Client: A phenylalanine on a strand of my target, the VapC45 PIN-like domain-containing protein, lies beneath my minibinder.

The target sequence is MIIGFDYWQVLSHYPDEISTLEAALFQDHETHFISAVGNSRRGSVTAEVLKIIPEFDPENVHEVVFKHARESPELKLAKCKELGITMFFDDRTDVVDLLNQNGVLAFRVPRKKRGQSDIDAERK

The starting binder is MSKAIELKKKVVEEAKSLGEGDAVAKGLIILIDIAENYETDDEEYDLDYLYDLYEHVKKYKEEKKKQ

Predicted structure:
């Protein structure tokens, strides 16, 4: 299979869990990261992925650039189709629903709700 | 046994039935681990997530049988 992951709210929030899953899948499958970014933030996601997974191939980190943030789900779908991705992990319901409607098996990653532990982590 | 524990168990059982090397099974196990380690203050949200995950894996298994 060819498997994709979002960065924001996925690898960024669950670095240990998502990096473990990626490593396990990479043994027998092709893995990619896809993130939507504004034009002024190009390259930033690739650097963040490599901080967490230094051995990850930077050519397999894909930044889809939007003019308007509403374009993000369709840009991610288009990239998934370009790469032949058949399974994807994203925290956004709109992305997951669009992908599942278009032949990509998408699973929603739990989004952290703002609780006391999240507030405490932010203050440190 | 709480509803959350029952749903997690059901998702794990469905994942194991896919086979040990299955990519979807590996993904499901990690998502359950995340849900267990990062429970929110909103039990209804946590239950809805687990229910949706369980329904999603059941649909995947039904579609896989038709291949």
């Amino acid at each position: 299979m060819i498997i994709g992951f979002d960065y924001w709210q996925v690898l960024s929030h669950y670095p240990d869990e998502i990096s473990t899953l990626e490593a396990a899948l990479f043994q027998d499958h092709e893995t990619h990261f896809i993130s939507a970014v504004g034009n002024s933030r190009r390259g930033s996601v690739t650097a963040e992925v490599l901080k967490i997974i230094p051995e990850f191939d930077p050519e397999n980190v894909h930044e889809v650039v939007f003019k308007h943030a509403r374009e993000s789900p369709e840009l991610k779908l288009a990239k998934c189709k370009e790469l032949g991705i058949t399974m994807f992990f994203d925290d956004r319901t709109d992305v997951v629903d669009l992908l599942n409607q278009n032949g990509v098996l998408a699973f929603r990653v739990p989004r952290k709700k703002r609780g006391q532990s999240d507030i405490d982590a932010e203050r440190k | 046994m709480s509803k959350a524990i029952e749903l997690k168990k059901k998702v794990v059982e469905e994942a194991k039935s896919l086979g040990e090397g299955d990519a979807v099974a590996k993904g499901l196990i990690i998502l359950i681990d995340i849900a267990e380690n990062y429970e929110t203050d909103d039990e209804e949200y946590d239950l809805d997530y687990l229910y949706d995950l369980y329904e999603h894996v059941k649909k995947y298994k039904e579609e896989k049988k038709k291949q």

Consultant: That is target Phe107, touched by binder Val24, Leu28 and Leu31 from helix 2, and Leu53 and His56 from helix 3. Every structure and binding effect here is a computed prediction, with nothing measured. Each mutant is built on, and compared with, the best so far, the working design.

Client: What does p.Ala23Glu do, in the binder's helix 2?

Consultant: It ranks far worse. Ala23 rests against target His29, but with glutamate the complex cannot be placed reliably. A longer, charged side chain may not fit there.

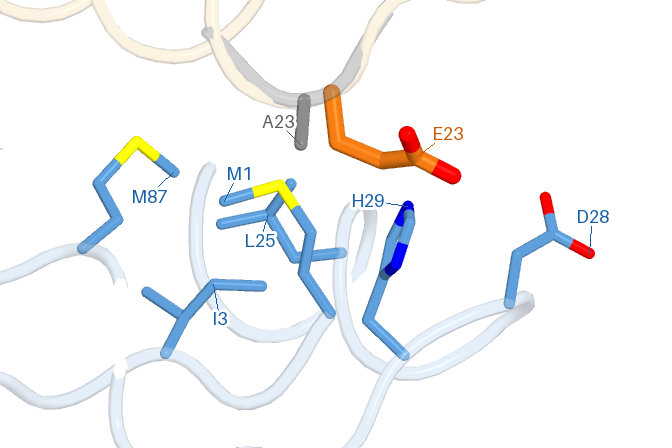
The p.Ala23Glu mutant laid onto the earlier pose near target Leu25, Asp28 and His29, with the old side chain gray, the new orange and the target blue. Throughout, dashed lines are the polar contacts of just the one model drawn; the text goes by what most predictions agree on, which may be fewer bonds.

Client: And p.Ala23Ser with p.His56Ile?

Consultant: The pair underperforms in silico. Ser23 hydrogen-bonds to target His29 and touches Leu25. Ile56 still lies against target Leu105 and Phe107, but cannot make histidine's hydrogen bonds to Asn100 and the Ala106 backbone. That loss may matter, though either change could be responsible.

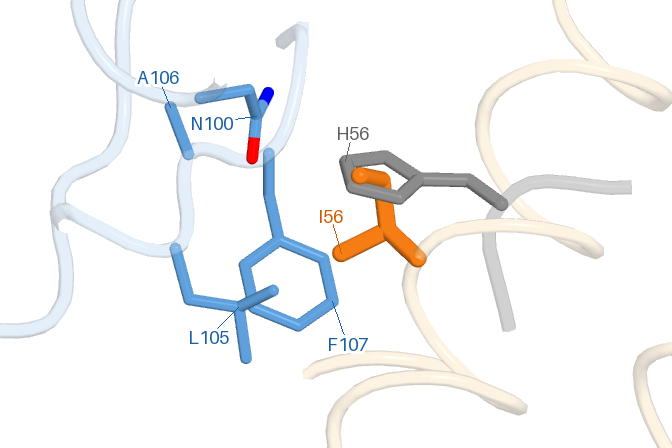
Close-up of p.His56Ile with target Asn100, Leu105, Ala106 and Phe107.

Client: What about p.Ile34Met, further along helix 2?

Consultant: Computed binding goes down. Methionine keeps isoleucine's contacts with target Tyr14, Glu17 and Pro110 and adds Ile18, while binder His56 slips off Phe107. Perhaps the stiffer, branched side chain seats the helix better.

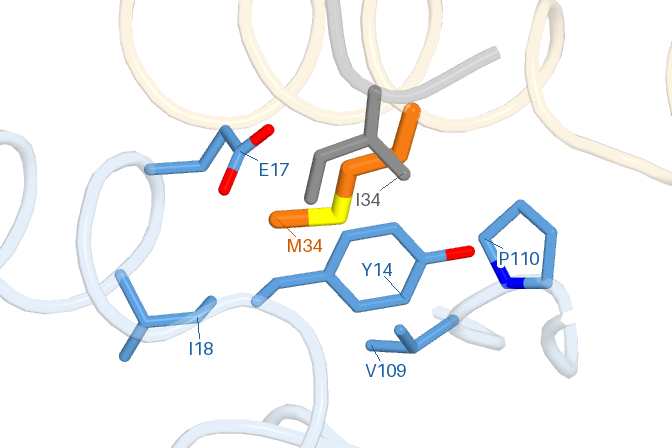
Close-up of p.Ile34Met with target Tyr14, Glu17, Ile18 and Pro110.

Client: How does p.Ala23Leu fare?

Consultant: The predicted effect is strongly negative, and no dependable binding arrangement emerges. Since uncharged leucine fares like glutamate, limited room beside target His29 is the likelier explanation.

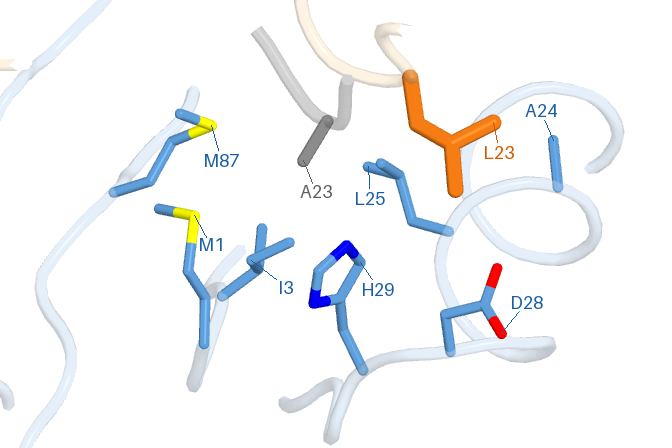
Close-up of p.Ala23Leu with target Met1, Leu25, Asp28 and His29.

Client: In helix 3, what about p.Asp52Met with p.Leu53Val?

Consultant: This mutant is inferior by the score. Asp52 forms a salt bridge with target Arg108, and Leu53 touches Phe107; neither replacement keeps a lasting contact. Methionine lacks the charge and valine is shorter, but their shares of the loss cannot be separated.

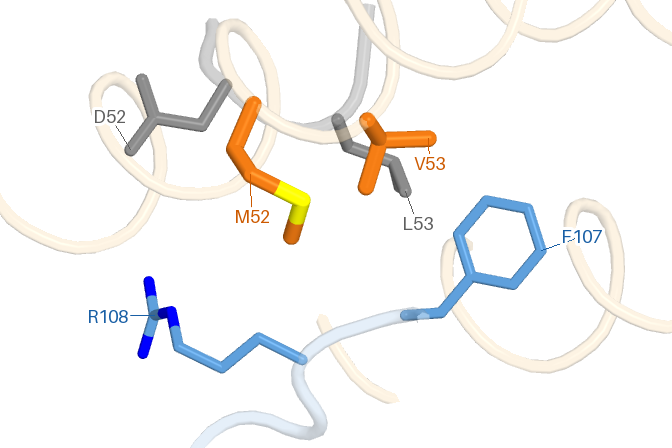
Close-up of p.Asp52Met and p.Leu53Val with target Phe107 and Arg108.

Client: And p.Lys26Phe with p.Leu31Ala?

Consultant: Together they rank far worse, leaving the binder's placement uncertain. In the working design, Lys26 leans on target Leu25, and Leu31 sits among Phe89, Phe107 and Val109. Alanine plausibly leaves that hydrophobic patch unfilled, although the new phenylalanine could also interfere.

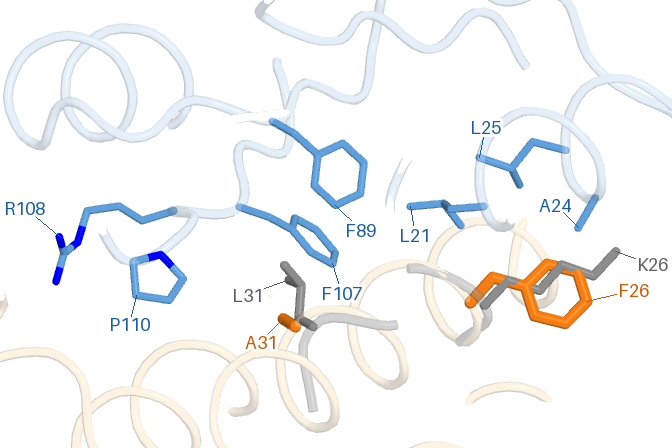
Close-up of p.Lys26Phe and p.Leu31Ala with target Leu25, Phe89 and Phe107.

Client: What happens with p.Ala35Leu, in helix 2?

Consultant: Computed binding goes up. Ala35 has no stable partner, whereas leucine reaches target Pro110 and Lys112. The proline ring and the hydrocarbon part of lysine offer nonpolar surface, which the longer side chain probably covers. Leu35 joins the working design.

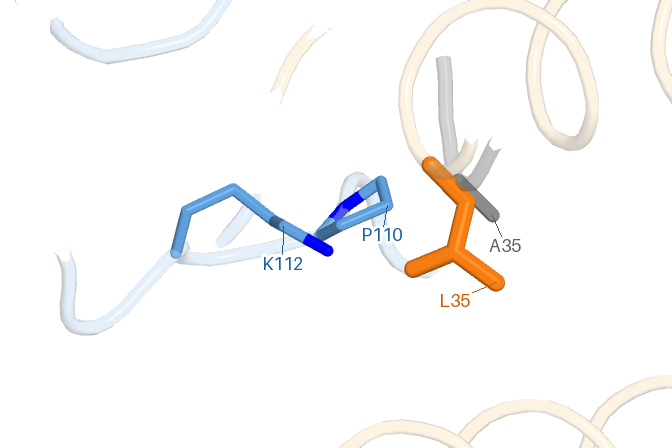
Close-up of p.Ala35Leu with target Pro110 and Lys112.

Client: Then p.Ile29Val with p.Leu35Ala?

Consultant: That underperforms badly in silico. Ala35 gives up target Pro110 and Lys112, and binder Asp33 comes close to the similarly charged target Glu17. This supports the value of Leu35, though position 29, which holds no target contact with either side chain, might contribute through the binder's fold.

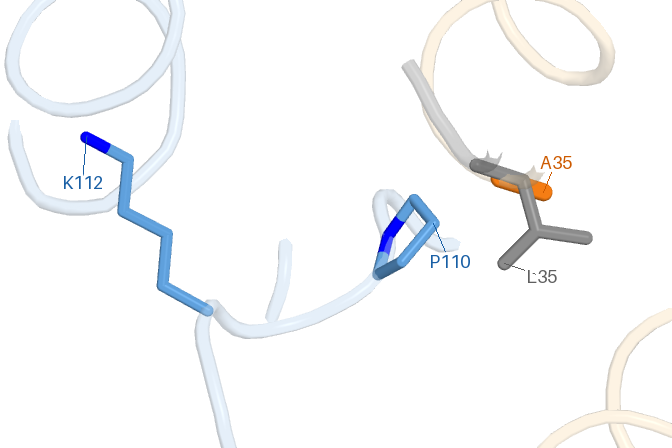
Close-up of p.Leu35Ala with target Pro110 and Lys112.

Client: In the loop after helix 2, what about p.Tyr38Trp with p.Glu39Pro?

Consultant: They rank about level with the working design, which stays. Tryptophan lies against target Tyr14 and Lys112 as tyrosine does, adding a hydrogen bond to Glu17 with no evident net gain. Position 39 only grazes the target either way.

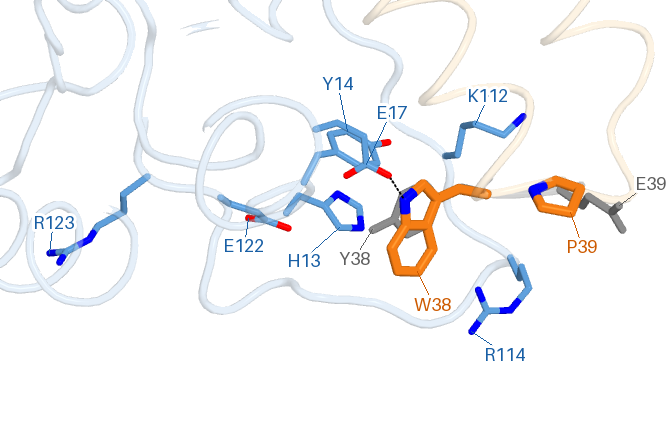
Close-up of p.Tyr38Trp and p.Glu39Pro with target Tyr14, Glu17, Lys112 and Arg114.

Client: And p.Tyr38Glu alone?

Consultant: The predicted effect is roughly neutral, so Tyr38 remains. Glutamate preserves the contacts with target Tyr14 and Lys112 and hydrogen-bonds to Tyr14. Apparently this position does not require an aromatic ring.

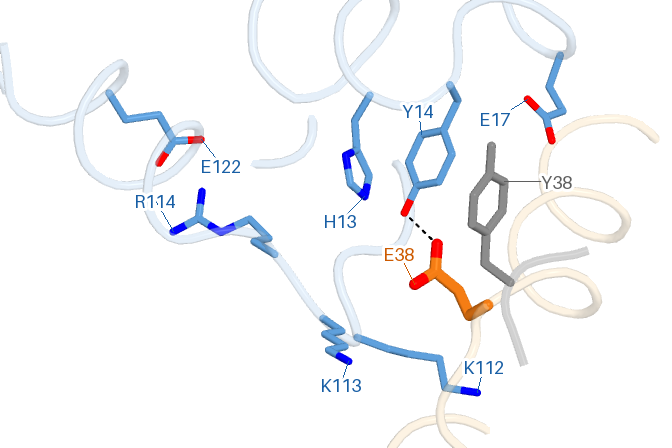
Close-up of p.Tyr38Glu with target Tyr14, Glu17 and Lys112.

Client: What about p.Ala23Pro with p.Tyr38Gln?

Consultant: The pair is superior by the score, and both enter the working design. Compact Pro23 keeps target His29 and adds Met1. Gln38 leaves target Tyr14 to hydrogen-bond with the backbone of Arg111 and Lys113, touching Lys112 and Gln116 too; its amide can both donate and accept such bonds. Binder Glu39 gains a backbone hydrogen bond to target Gln116 and a salt bridge with Arg123, and binder Ile34 reaches target Ile18. Either change could supply the gain.

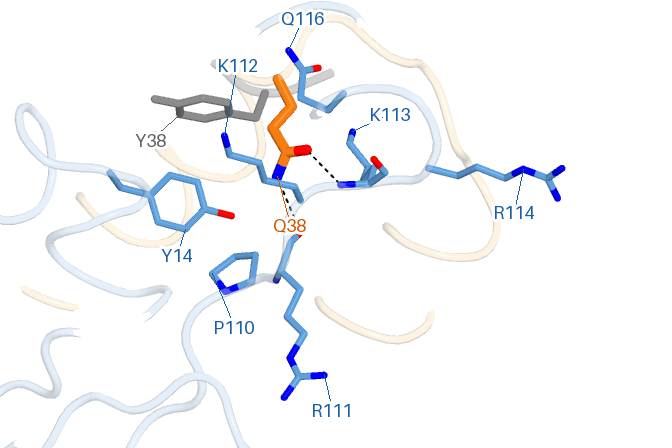
Close-up of p.Tyr38Gln with target Tyr14, Arg111, Lys112, Lys113 and Gln116.

Client: What does p.Gln38Trp do from there?

Consultant: It ranks worse. Tryptophan settles against target Tyr14 and Lys112 without glutamine's backbone hydrogen bonds, and binder Glu39 loses Gln116 and Arg123. A new salt bridge from binder Asp46 to target Lys112 seemingly does not compensate. With Pro23 held constant, glutamine is favored over this ring.

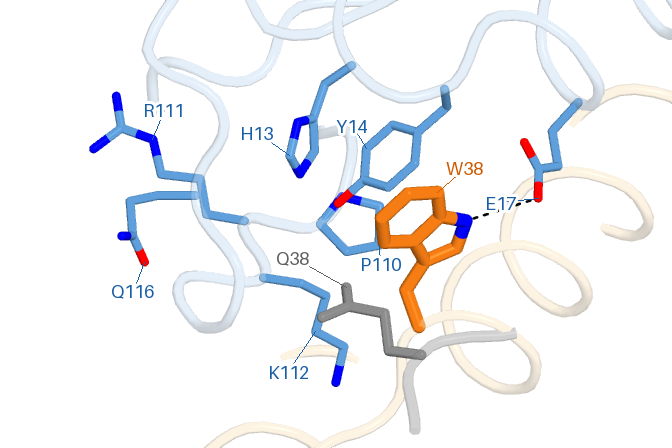
Close-up of p.Gln38Trp with target Tyr14, Arg111, Lys112 and Gln116.

Client: And p.Thr40Ile, in the same loop?

Consultant: Computed binding hardly moves, and Thr40 stays. Isoleucine drops the side-chain hydrogen bond to target Gln116 but adds packing against Lys113 and Ile119. The binder's backbone bonds to Lys113 and Gln116 persist, which may be why the swap is tolerated.

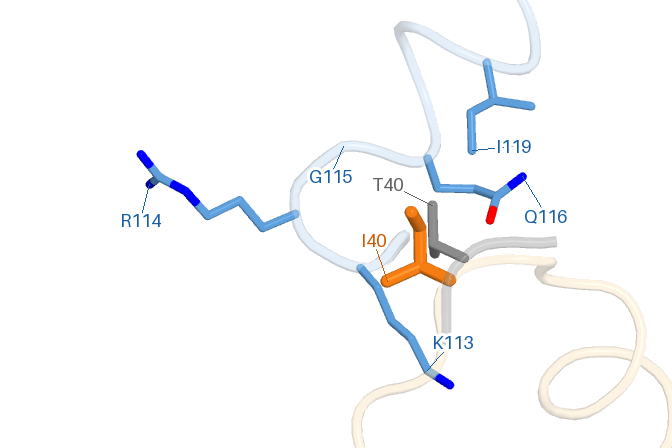
Close-up of p.Thr40Ile with target Lys113, Gly115, Gln116 and Ile119.

Client: How about p.Gln38Leu?

Consultant: The predicted effect is negative. Leucine touches only target Tyr14, and its side chain cannot hydrogen-bond to the loop around Arg111. Binder Glu39 again loses its partners, suggesting that glutamine helps hold the two loops together in this design.

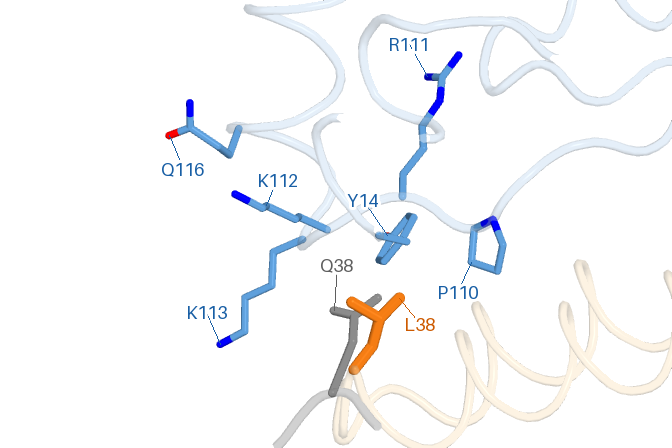
Close-up of p.Gln38Leu with target Tyr14, Arg111, Lys112 and Lys113.

Client: What of p.Glu39Arg with p.Tyr49Glu?

Consultant: This mutant is markedly inferior by the score. Arg39 loses target Gln116 and Arg123, whose positive charge could repel it. In helix 3, Tyr49 lies against target Arg108 and Pro110 and hydrogen-bonds to the Arg108 backbone. Glu49 keeps Pro110 but trades the rest for a salt bridge with Arg108. Either change could drive the drop.

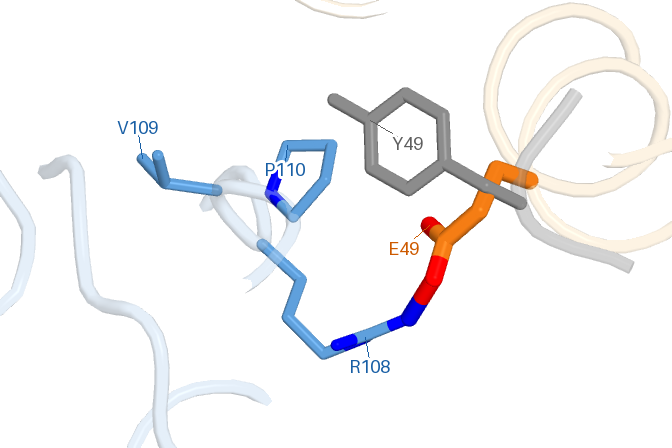
Close-up of p.Tyr49Glu with target Arg108, Val109 and Pro110.

Client: And p.Gln38Met with p.Tyr49Ile?

Consultant: The mutant performs about equally in silico, so neither is kept. Both new side chains touch only target Pro110, and the old ones' hydrogen bonds vanish. Binder Val24, Asp42 and Tyr45 pick up target Leu105, Arg114 and Pro110, respectively. The contacts don't fully explain the tie, but it shows that those hydrogen bonds are not indispensable.

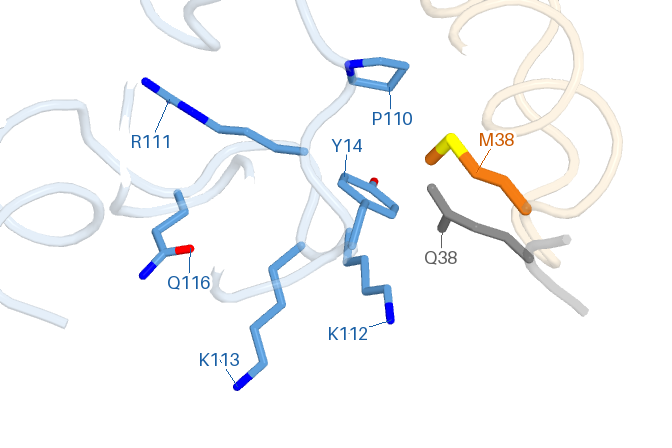
Close-up of p.Gln38Met with target Pro110, Arg111, Lys112 and Lys113.

Client: What about p.Ile30Tyr with p.Thr40Ser?

Consultant: Computed binding falls sharply. Tyr30 keeps target Glu17 and Leu21 and adds Thr20, while Ser40 loses the hydrogen bonds to Lys113 and Gln116 and merely brushes Lys113. Branched threonine or isoleucine may steady this loop better than serine, or the bulky tyrosine may shift helix 2.

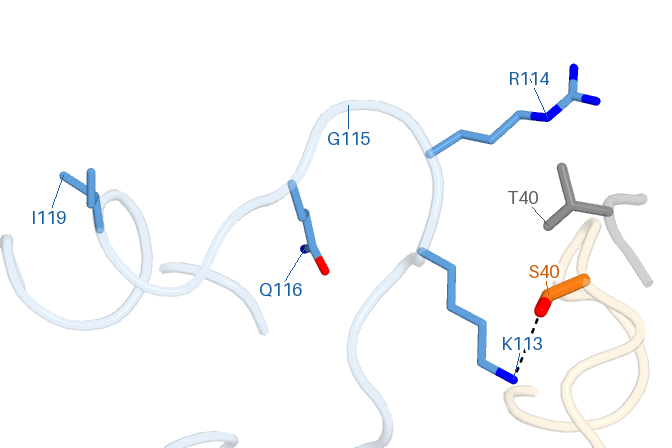
Close-up of p.Thr40Ser with target Lys113, Gly115 and Gln116.

Client: And p.Gly21Lys with p.His56Lys?

Consultant: They outperform the working design in silico, and both are kept. Lys21, in the loop before helix 2, just skims target His29, where glycine has no regular contact. Lys56 loses target Leu105 but retains Phe107 and the hydrogen bond to the Ala106 backbone, as suits a hydrocarbon chain with a donor tip. Binder Lys26 gains a hydrogen bond to the target Ala24 backbone, and binder Gln38 exchanges Arg111 for Tyr14. These contacts don't establish which change helps, or why.

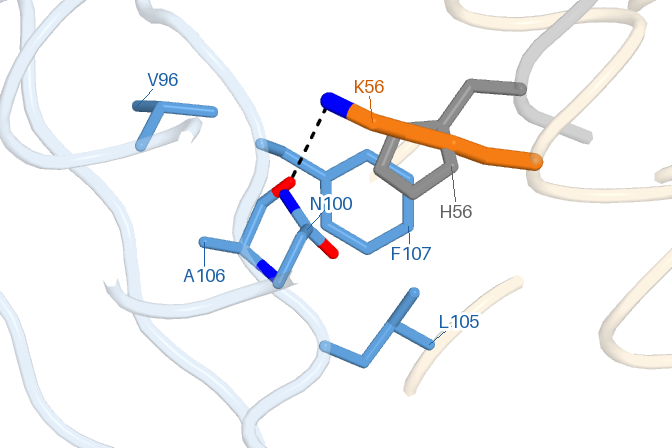
Close-up of p.His56Lys with target Leu105, Ala106 and Phe107.

Client: Which design is best overall?

Consultant: That one, combining p.Gly21Lys, p.Ala23Pro, p.Ala35Leu, p.Tyr38Gln and p.His56Lys. It ranks far better than the start, with a confidently predicted interface.

Its sequence is MSKAIELKKKVVEEAKSLGEKDPVAKGLIILIDILENQETDDEEYDLDYLYDLYEKVKKYKEEKKKQ

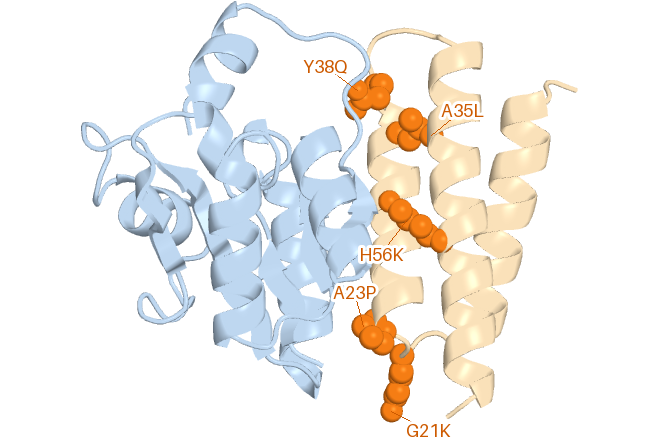
The final complex, with the target pale blue, the binder pale orange and side chains that differ from the start as orange spheres.

Client: So what does this target want from a binder?

Consultant: The predictions favor a hydrophobic center, with binder Val24, Leu28, Leu31 and Leu53 around target Phe107, and Ile30 and Ile34 along the face bearing Glu17. Leucine at binder position 35, covering target Pro110, is the clearest individual gain. Position 23 should stay compact, as proline or alanine.

At the edges, they favor hydrogen bonds to the target's backbone: binder Lys56 to Ala106, Tyr49 to Arg108, Tyr45 to Arg111, and Gln38 and Thr40 to Lys112. Evidence for any single bond is weaker. Position 38 tolerates several side chains, and position 40 accepts isoleucine.

The predictions disfavor glutamate or leucine at 23, methionine at 34, and tryptophan or leucine replacing Gln38. Shrinking Leu31, Thr40 or Leu53, removing Asp52's charge, reversing Glu39's, enlarging Ile30 or putting isoleucine at 56 also looks risky, though that evidence comes only from paired changes.